# Fitting a helical minibinder to a CHRD domain protein

The target is a CHRD domain-containing protein from the bacterial family Cyclobacteriaceae, and the sequence used may be just one domain of it. The site is built mostly from loops and helices, with nonpolar side chains set among acidic ones.

Target sequence: MKKLLIAFLVLGSVWACTESNPDQYTGKTYEYQLYKSSDFDFTGNLTVKELTGGNLELTIDLDGVNSDSDVSFPAHLHFGNYQLQDAPIAFVLNPVSSKDLKSVTVLGQLSDGSKLSFEDFKLFDGHVKVHLANDGPDYNIILVAGDIGLSAEQSVFDPSKMAVCGKDF

Starting binder, 85 residues: GESEEEKKRRRARRIIIMIIQAIKPMAHAIKRIFELRKELKRLKEDGDDDNEEEIKSIIRQLKQLFRMLRWLIRRFFQLIRLLQQ

Structure prediction before any mutation:
């Protein structure tokens, strides 16, 4: 009985570790580039997948040198493009592990009280930033950033035009 | 390539869509402000001293929503100005 339960839990854990089971996805996807924004050598990608039921799964993948220490890089969805000062946080994404260079978030209610459908996301005026730290001077160091939704196809990315966003919603 | 007139039309269309989409966050923020003010009133009328931390939390959320709404309104008018250029 214990051995069967342990095997069952191990099998369940394997399935839980692969929560991106294809049967959970509608097949609708967007991809957005996240551009190098500091002296740290990271680039990245944001993938938006529609889940069965209509919720959105946002995956951040960083390209760069990973760390043996698991430090968390904060990640935010903001209103407006990356050049706008004090752009409010629309949603706090799960932090990106410096070890795995990956973050997966199921997008929930935004700070304005709204919830984005897959089609709403394509038209959203917003951007994503991944920070070095949660606070202090390192908060202003942006590892990667990129416009998303409707803003994503505006212009060539220029890190010298990066604005510092607020820490608040 | 695309002519200058075609570029101008495409830019205008994108800005118009952004303006229309900006209305939704403003409306949602206003609705959320109304809901929090209603809950704040209920907690204050209750008179329970144990509500003090919840009251403080709602006041903080209201301040954040007012800042966000002001930013969204400025963005909305910024987009209108960009369309007129």
């Amino acid at each position: 009985m214990k051995k069967l339960l342990i095997a069952f839990l191990v099998l369940g854990s394997v399935w839980a570790c692969t929560e991106s089971n294809p049967d959970q996805y509608t097949g609708k996807t967007y991809e957005y580039q996240l551009y190098k924004s500091s002296d740290f050598d990271f680039t990245g990608n944001l993938t938006v997948k529609e889940l069965t039921g209509g919720n959105l799964e946002l995956t951040i993948d960083l390209d760069g040198v990973n760390s043996d220490s698991d430090v968390s890089f904060p990640a935010h969805l903001h209103f407006g493009n990356y050049q706008l000062q004090d752009a409010p946080i629309a949603f706090v994404l799960n932090p990106v592990s410096s070890k795995d260079l990956k973050s997966v978030t199921v997008l929930g209610q935004l700070s304005d009280g709204s919830k984005l459908s897959f089609e709403d996301f394509k038209l959203f005026d917003g951007h994503v930033k991944v920070h070095l730290a949660n606070d202090g001077p390192d908060y202003n160091i942006i590892l990667v950033a990129g416009d998303i939704g409707l803003s994503a196809e505006q212009s060539v990315f220029d890190p010298s035009k990066m604005a510092v966003c607020g820490k608040d919603f | 390539g695309e002519s200058e007139e075609e570029k101008k039309r495409r830019r205008a269309r994108r800005i118009i869509i952004m303006i229309i989409q900006a209305i939704k966050p403003m409306a949602h923020a206003i609705k959320r402000i109304f809901e929090l003010r209603k809950e704040l009133k209920r907690l204050k009328e209750d008179g329970d001293d144990d509500n003090e931390e919840e009251i403080k939390s709602i006041i903080r959320q209201l301040k954040q929503l007012f800042r966000m709404l002001r930013w969204l309104i400025r963005r909305f008018f910024q987009l209108i100005r960009l369309l007129q250029q």

The binder presents two helices. Helix 1 runs past the target's Leu150, Leu123 and Asp112. Helix 2 meets the target's Phe79, its loop from Leu84 to Pro88, and its Ser111, Asp112 and Asp125.

All structures and outcomes here are computed, not measured in an assay. At each step, a script makes one or more replacements in the best design so far, and the variant is compared with that design.

## The middle of each helix

Might Q64I, on binder helix 2, be expected to weaken binding? Yes, far poorer binding is expected. The binder's Gln64 has no lasting contact with the target, yet with isoleucine there the complex can no longer be modelled reliably. The contacts don't explain the loss, and the starting design stays.

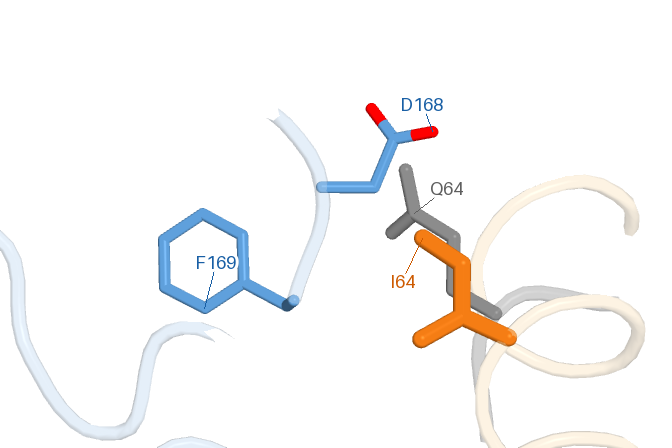
Q64I laid onto the earlier design's pose, with the old side chain in gray, the new one in orange, and target residues Asp168 and Phe169 in blue. The close-ups each come from a single predicted structure, whose polar contacts are dashed; the text follows the consensus of the predictions, so the two can differ.

Is the effect of R67L on affinity enhancing, neutral or detrimental? Detrimental, by prediction. Arg67, about a turn further along helix 2, has no consistent partner on the target, and the leucine variant has no dependable placement. Removing a positive charge near an acidic surface may contribute, but that is only an inference. Arginine stays.

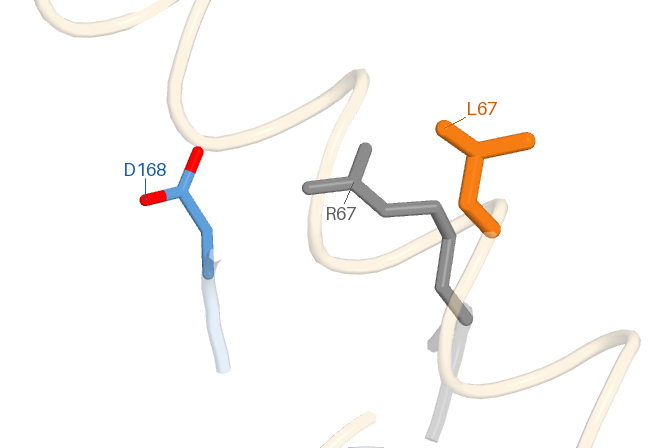
R67L, shown with the target's Asp168.

Are Q21N and R32K, made together on helix 1, favourable or unfavourable? The pair is predicted to be unfavourable and is dropped. The binder's Gln21 rests against target Leu123, while its Arg32 makes no regular contact. Asparagine is one carbon shorter than glutamine and may fall short of the leucine, but the variant's position is uncertain and neither replacement can be blamed alone.

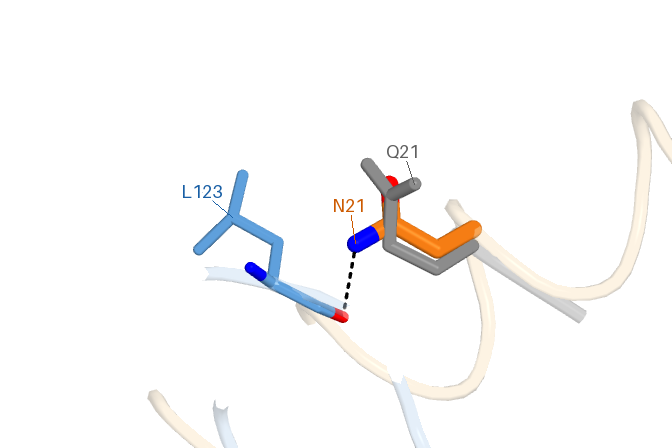
Q21N, shown with the target's Leu123.

A quick check on M68A: gain, loss or wash? A large predicted loss. Met68, on binder helix 2, nestles against the target's Pro88, Ser111 and Asp112. Alanine cuts that long, flexible side chain to a methyl group, probably leaving a gap, and no convincing complex emerges. Methionine is retained.

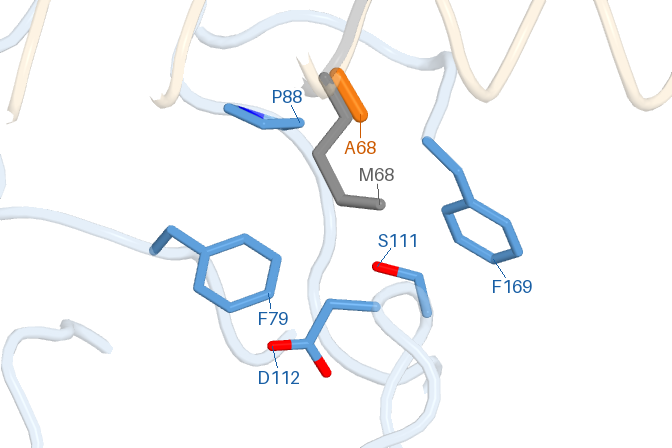
M68A among target residues Phe79, Pro88, Ser111, Asp112 and Phe169.

Does L65S improve or worsen binding? It improves predicted binding, and this variant becomes the best design so far. Leu65 on helix 2 only grazes target Ser111, and the small, polar serine keeps no contact of its own.

The other changes appear on helix 1: binder Gln21 gains a hydrogen bond to the backbone of target Leu123, and binder His28 trades contact with target Ser114 for Gly113. Trimming a bulky residue at the rim may let the binder settle a little differently.

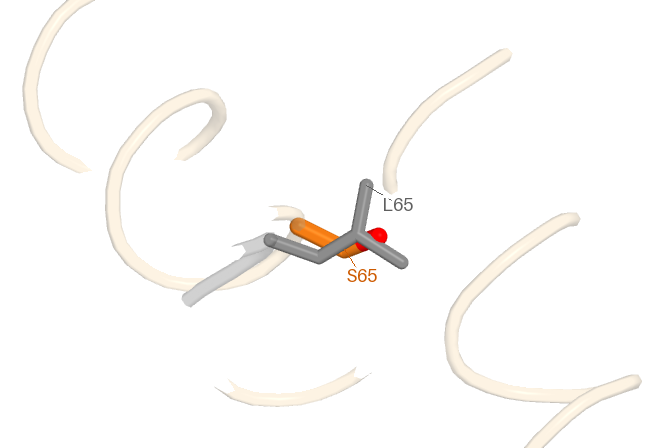
L65S, with the old binder laid onto the new pose and no target residue near enough to draw.

## Along helix 2

Should Q78L be expected to make binding poorer? Yes, much poorer binding is predicted, so it is set aside. Gln78, toward the end of binder helix 2, just brushes target Leu84. Pairing one leucine with another sounds reasonable, but the variant cannot be placed with any certainty. So faint an original contact does not account for so large a drop.

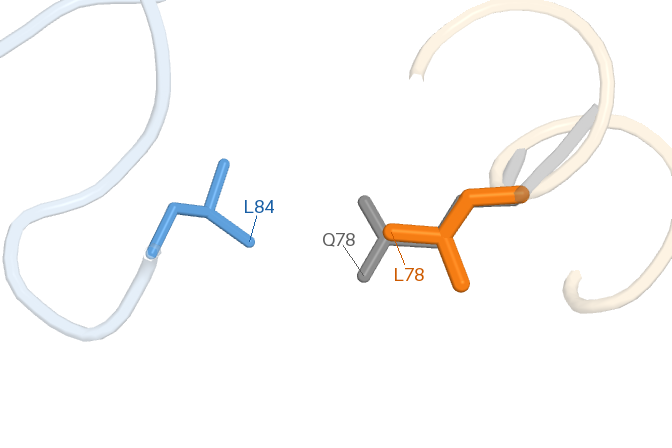
Q78L laid onto the earlier design's pose, with the target's Leu84.

How does M68T classify: enhancing, neutral or detrimental? Strongly detrimental to computed affinity. In the best design so far, binder Met68 touches target Phe79 as well as Pro88, Ser111 and Asp112. Threonine is short, branched and partly polar, so it probably cannot span that surface. The variant has no trustworthy bound arrangement, and methionine stays.

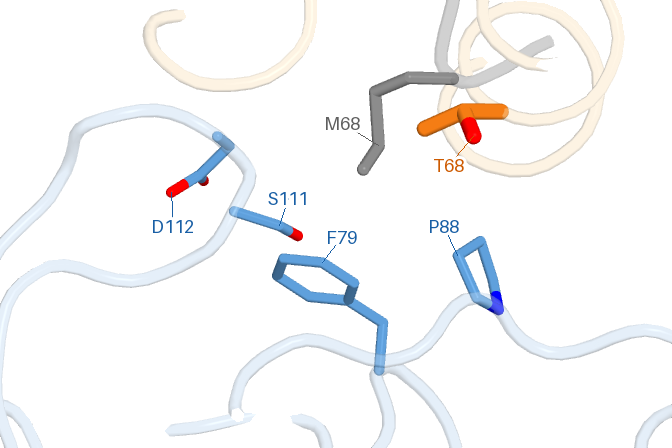
M68T among target residues Phe79, Pro88, Ser111 and Asp112.

Is S57Y favourable or unfavourable for binding? Neither; it looks neutral in the prediction. At this earlier position on helix 2, neither serine nor the much larger tyrosine engages the target consistently, which may be why the size change is tolerated. Binder His28 loses its contact with target Gly113 at no evident cost. The replacement is not carried forward.

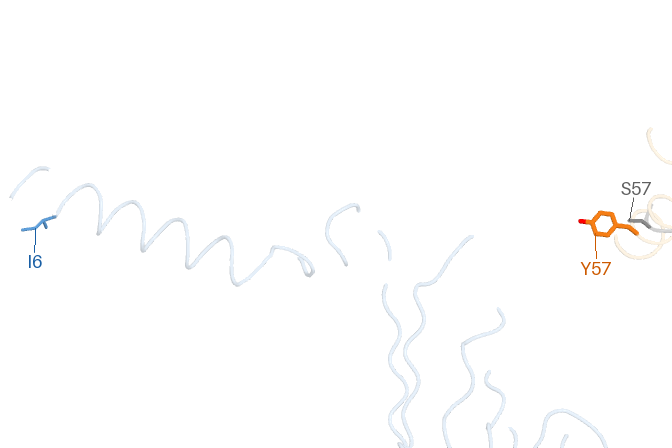
S57Y, shown with the target's Ile6.

Gain, loss or wash for R67K? A predicted loss. Binder Arg67 now lies at the edge of contact with target Asp168, and lysine forms a salt bridge with that aspartate. On contacts alone this would look like progress, so they don't explain the result. With both leucine and lysine faring worse, arginine seems to offer something beyond its charge, and it is kept.

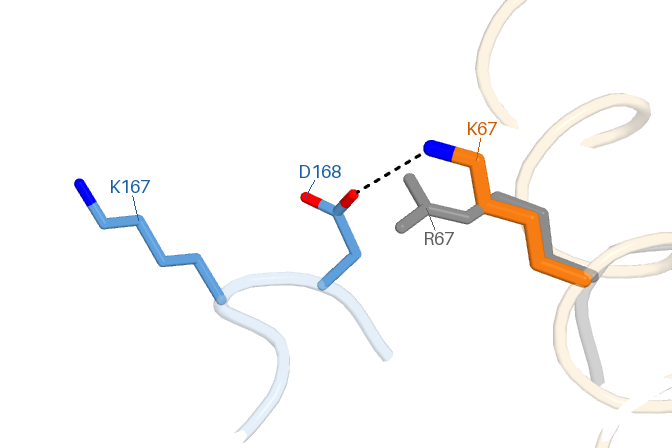
R67K, shown with the target's Lys167 and Asp168.

Can we tell whether M68H improves or worsens binding? It greatly worsens modelled binding and is discarded. Where binder Met68 fits against the target's Phe79, Pro88, Ser111 and Asp112, histidine brings a rigid, polar ring, and the prediction settles on no clear complex. Taken with alanine and threonine, this suggests that the spot needs a long, pliable, nonpolar side chain.

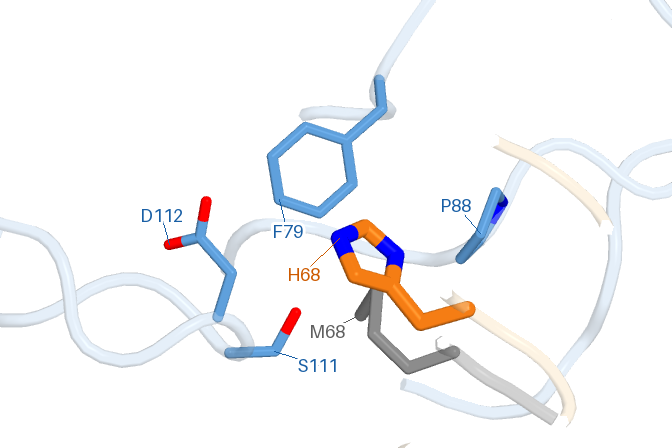
M68H among target residues Phe79, Pro88, Ser111 and Asp112.

## Helix 1, from target Glu153 to Asp112

Might the R14I variant bind more poorly? Yes, poorer binding is expected. Binder Arg14 lies against target Leu150 and Glu153 and forms a salt bridge with the glutamate. Isoleucine still touches both but cannot pair with the charge, a likely reason for the decline. Elsewhere, binder Arg67 gains a salt bridge to target Asp168, and binder His28 loses touch with target Gly113. Arg14 stays.

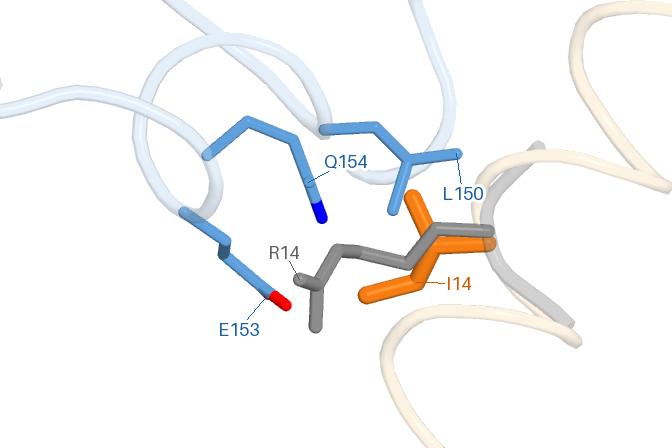
R14I beside target residues Leu150, Glu153 and Gln154.

Taken together, are R14V and R74E enhancing, neutral or detrimental? Detrimental to predicted affinity, so neither is kept. Valine cannot reproduce the salt bridge from binder Arg14 to target Glu153. Arg74 on helix 2 has no stable target contact, though reversing its charge could be unwelcome near an acidic site. The variant's placement is unresolved, and the two effects cannot be separated.

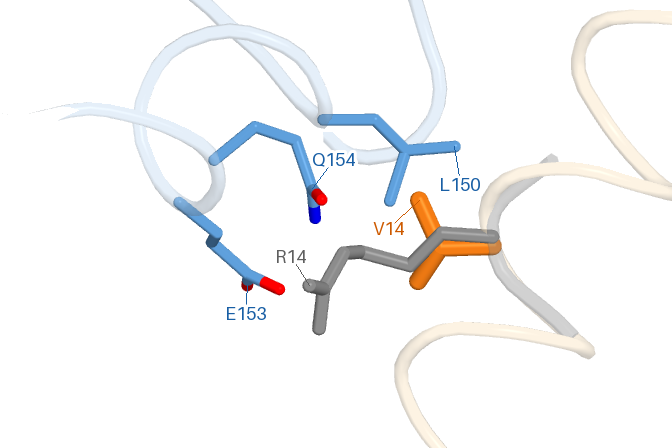
R14V beside target residues Leu150, Glu153 and Gln154.

Would P25S be favourable or unfavourable? Favourable for predicted binding, and it joins L65S in the best design so far. Binder Pro25 sits against target Asp112 but has no hydrogen bond donor to offer. Serine keeps the contact and adds a hydrogen bond to that aspartate, a plausible source of the gain. Removing a proline from within helix 1 may also ease strain in the backbone.

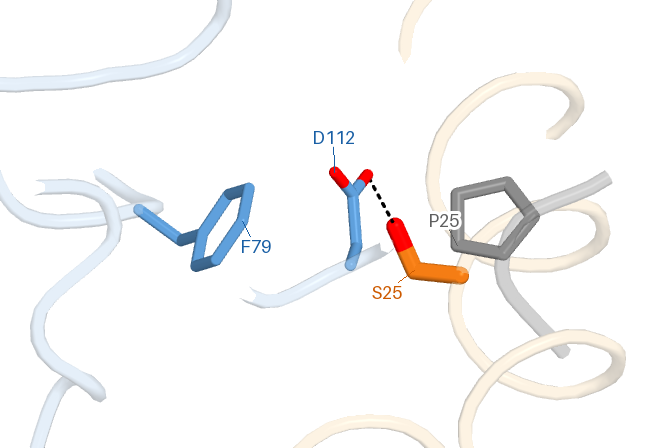
P25S, shown with the target's Phe79 and Asp112.

What about M18F with D46E: gain, loss or wash? A large predicted gain, and both are carried forward. Binder Met18 contacts target Asp125 and Leu150; phenylalanine keeps these and also reaches Ser151. Its broad, rigid ring may cover this surface more fully. Binder position 46, far along helix 1, holds no contact as either aspartate or glutamate. The visible change is thus at position 18, but neither replacement is tried alone, so the credit belongs to the pair.

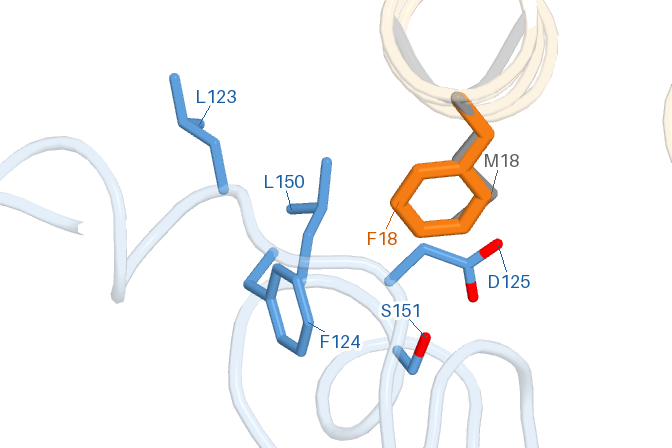
M18F among target residues Leu123, Phe124, Asp125, Leu150 and Ser151.

## Around target Leu84 and Leu150

Can we say whether Q78Y improves or worsens binding to the target? It is predicted to worsen it. Binder Gln78 has only a glancing contact with target Leu84, and tyrosine maintains none. Both leucine and tyrosine fare worse here, which hints that a more hydrophobic side chain does not suit this edge of helix 2, though the contacts say little about why. Glutamine stays.

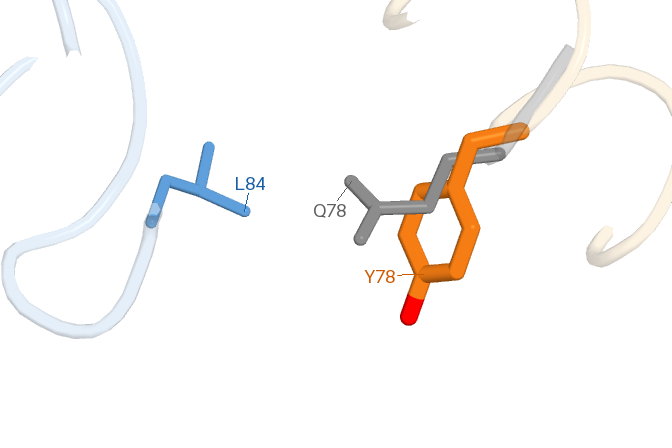
Q78Y, shown with the target's Leu84.

Would we expect poorer binding from R14W? Yes, predicted binding falls, and arginine is kept. By now binder Arg14 lies along target Leu150 and Gln154, with a hydrogen bond to Gln154 and a salt bridge to Glu153. Tryptophan touches the same residues but makes neither polar interaction, and a new contact between binder Arg67 and target Phe169 does not make up the difference. As with isoleucine, covering this surface seems to be no substitute for matching its charge.

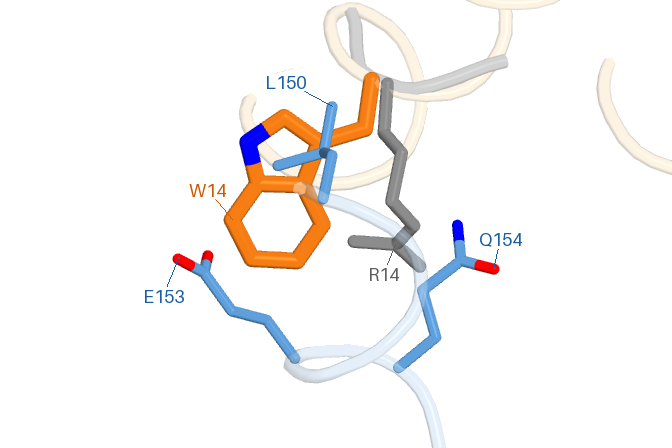
R14W beside target residues Leu150, Glu153 and Gln154.

Is R75F enhancing, neutral or detrimental? Severely detrimental to modelled affinity, so it is not adopted. Arg75 on binder helix 2 both leans on target Leu84 and forms a salt bridge with target Asp125. Phenylalanine could suit the leucine but has no charge for the aspartate, which may be why the variant finds no well-defined position on the target.

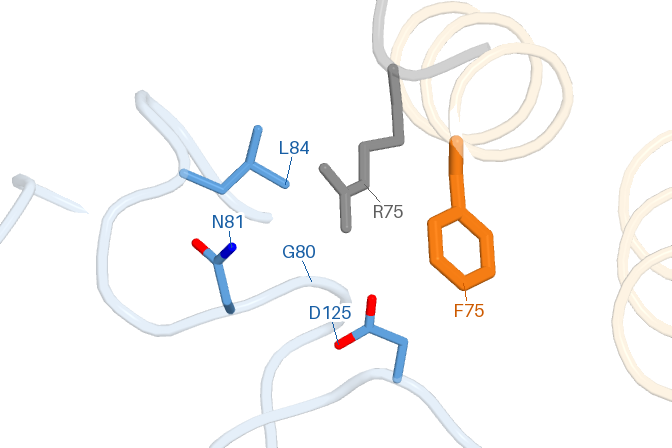
R75F among target residues Gly80, Asn81, Leu84 and Asp125.

## The whole interface

The best design overall carries M18F, P25S, D46E and L65S. It is predicted to bind far better than the starting design, and its interface is modelled with confidence.

Final binder: GESEEEKKRRRARRIIIFIIQAIKSMAHAIKRIFELRKELKRLKEEGDDDNEEEIKSIIRQLKQSFRMLRWLIRRFFQLIRLLQQ

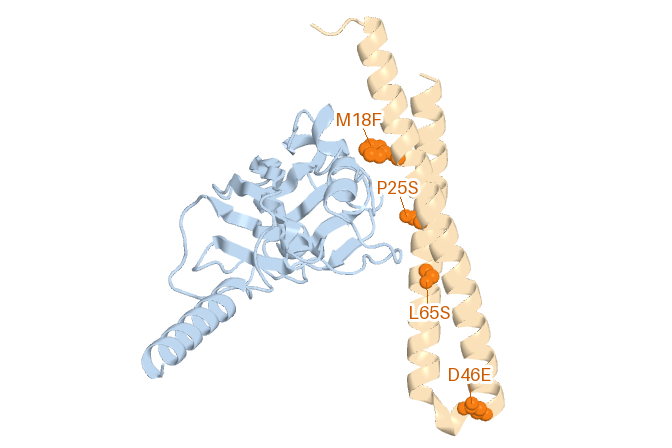
The final complex, with the target in pale blue, the binder in pale orange, and the side chains that differ from the start as orange spheres.

On binder helix 1, the predictions favor arginine at position 14, where it pairs with target Glu153 and hydrogen bonds to Gln154. They also favor a small hydrogen bond donor, serine, at position 25 facing target Asp112. An aromatic ring at position 18 fits against target Asp125, Leu150 and Ser151, although its benefit is seen only together with D46E. Binder Gln21 hydrogen bonds to the target backbone at Leu123 and Asp125. The binder's Arg10, Ile17 and His28, never varied, add a salt bridge, nonpolar contact and a backbone hydrogen bond, respectively.

On helix 2, the predictions favor a long, flexible, nonpolar methionine at position 68, against target Phe79, Pro88 and Ser111, and arginine at position 75 for target Leu84 and Asp125. Binder Trp71, also never varied, covers target Phe79 and the loop from Leu84 to Pro88, with a hydrogen bond to the backbone of Gln85. At the binder's rim, serine is preferred to leucine at position 65.

The predictions argue against swapping the binder's salt-bridging Arg14 or Arg75 for hydrophobic residues, and against short or polar side chains at position 68. They also advise keeping its Gln64, Arg67 and Gln78: these hardly engage the target, yet every replacement tried there lowers predicted binding.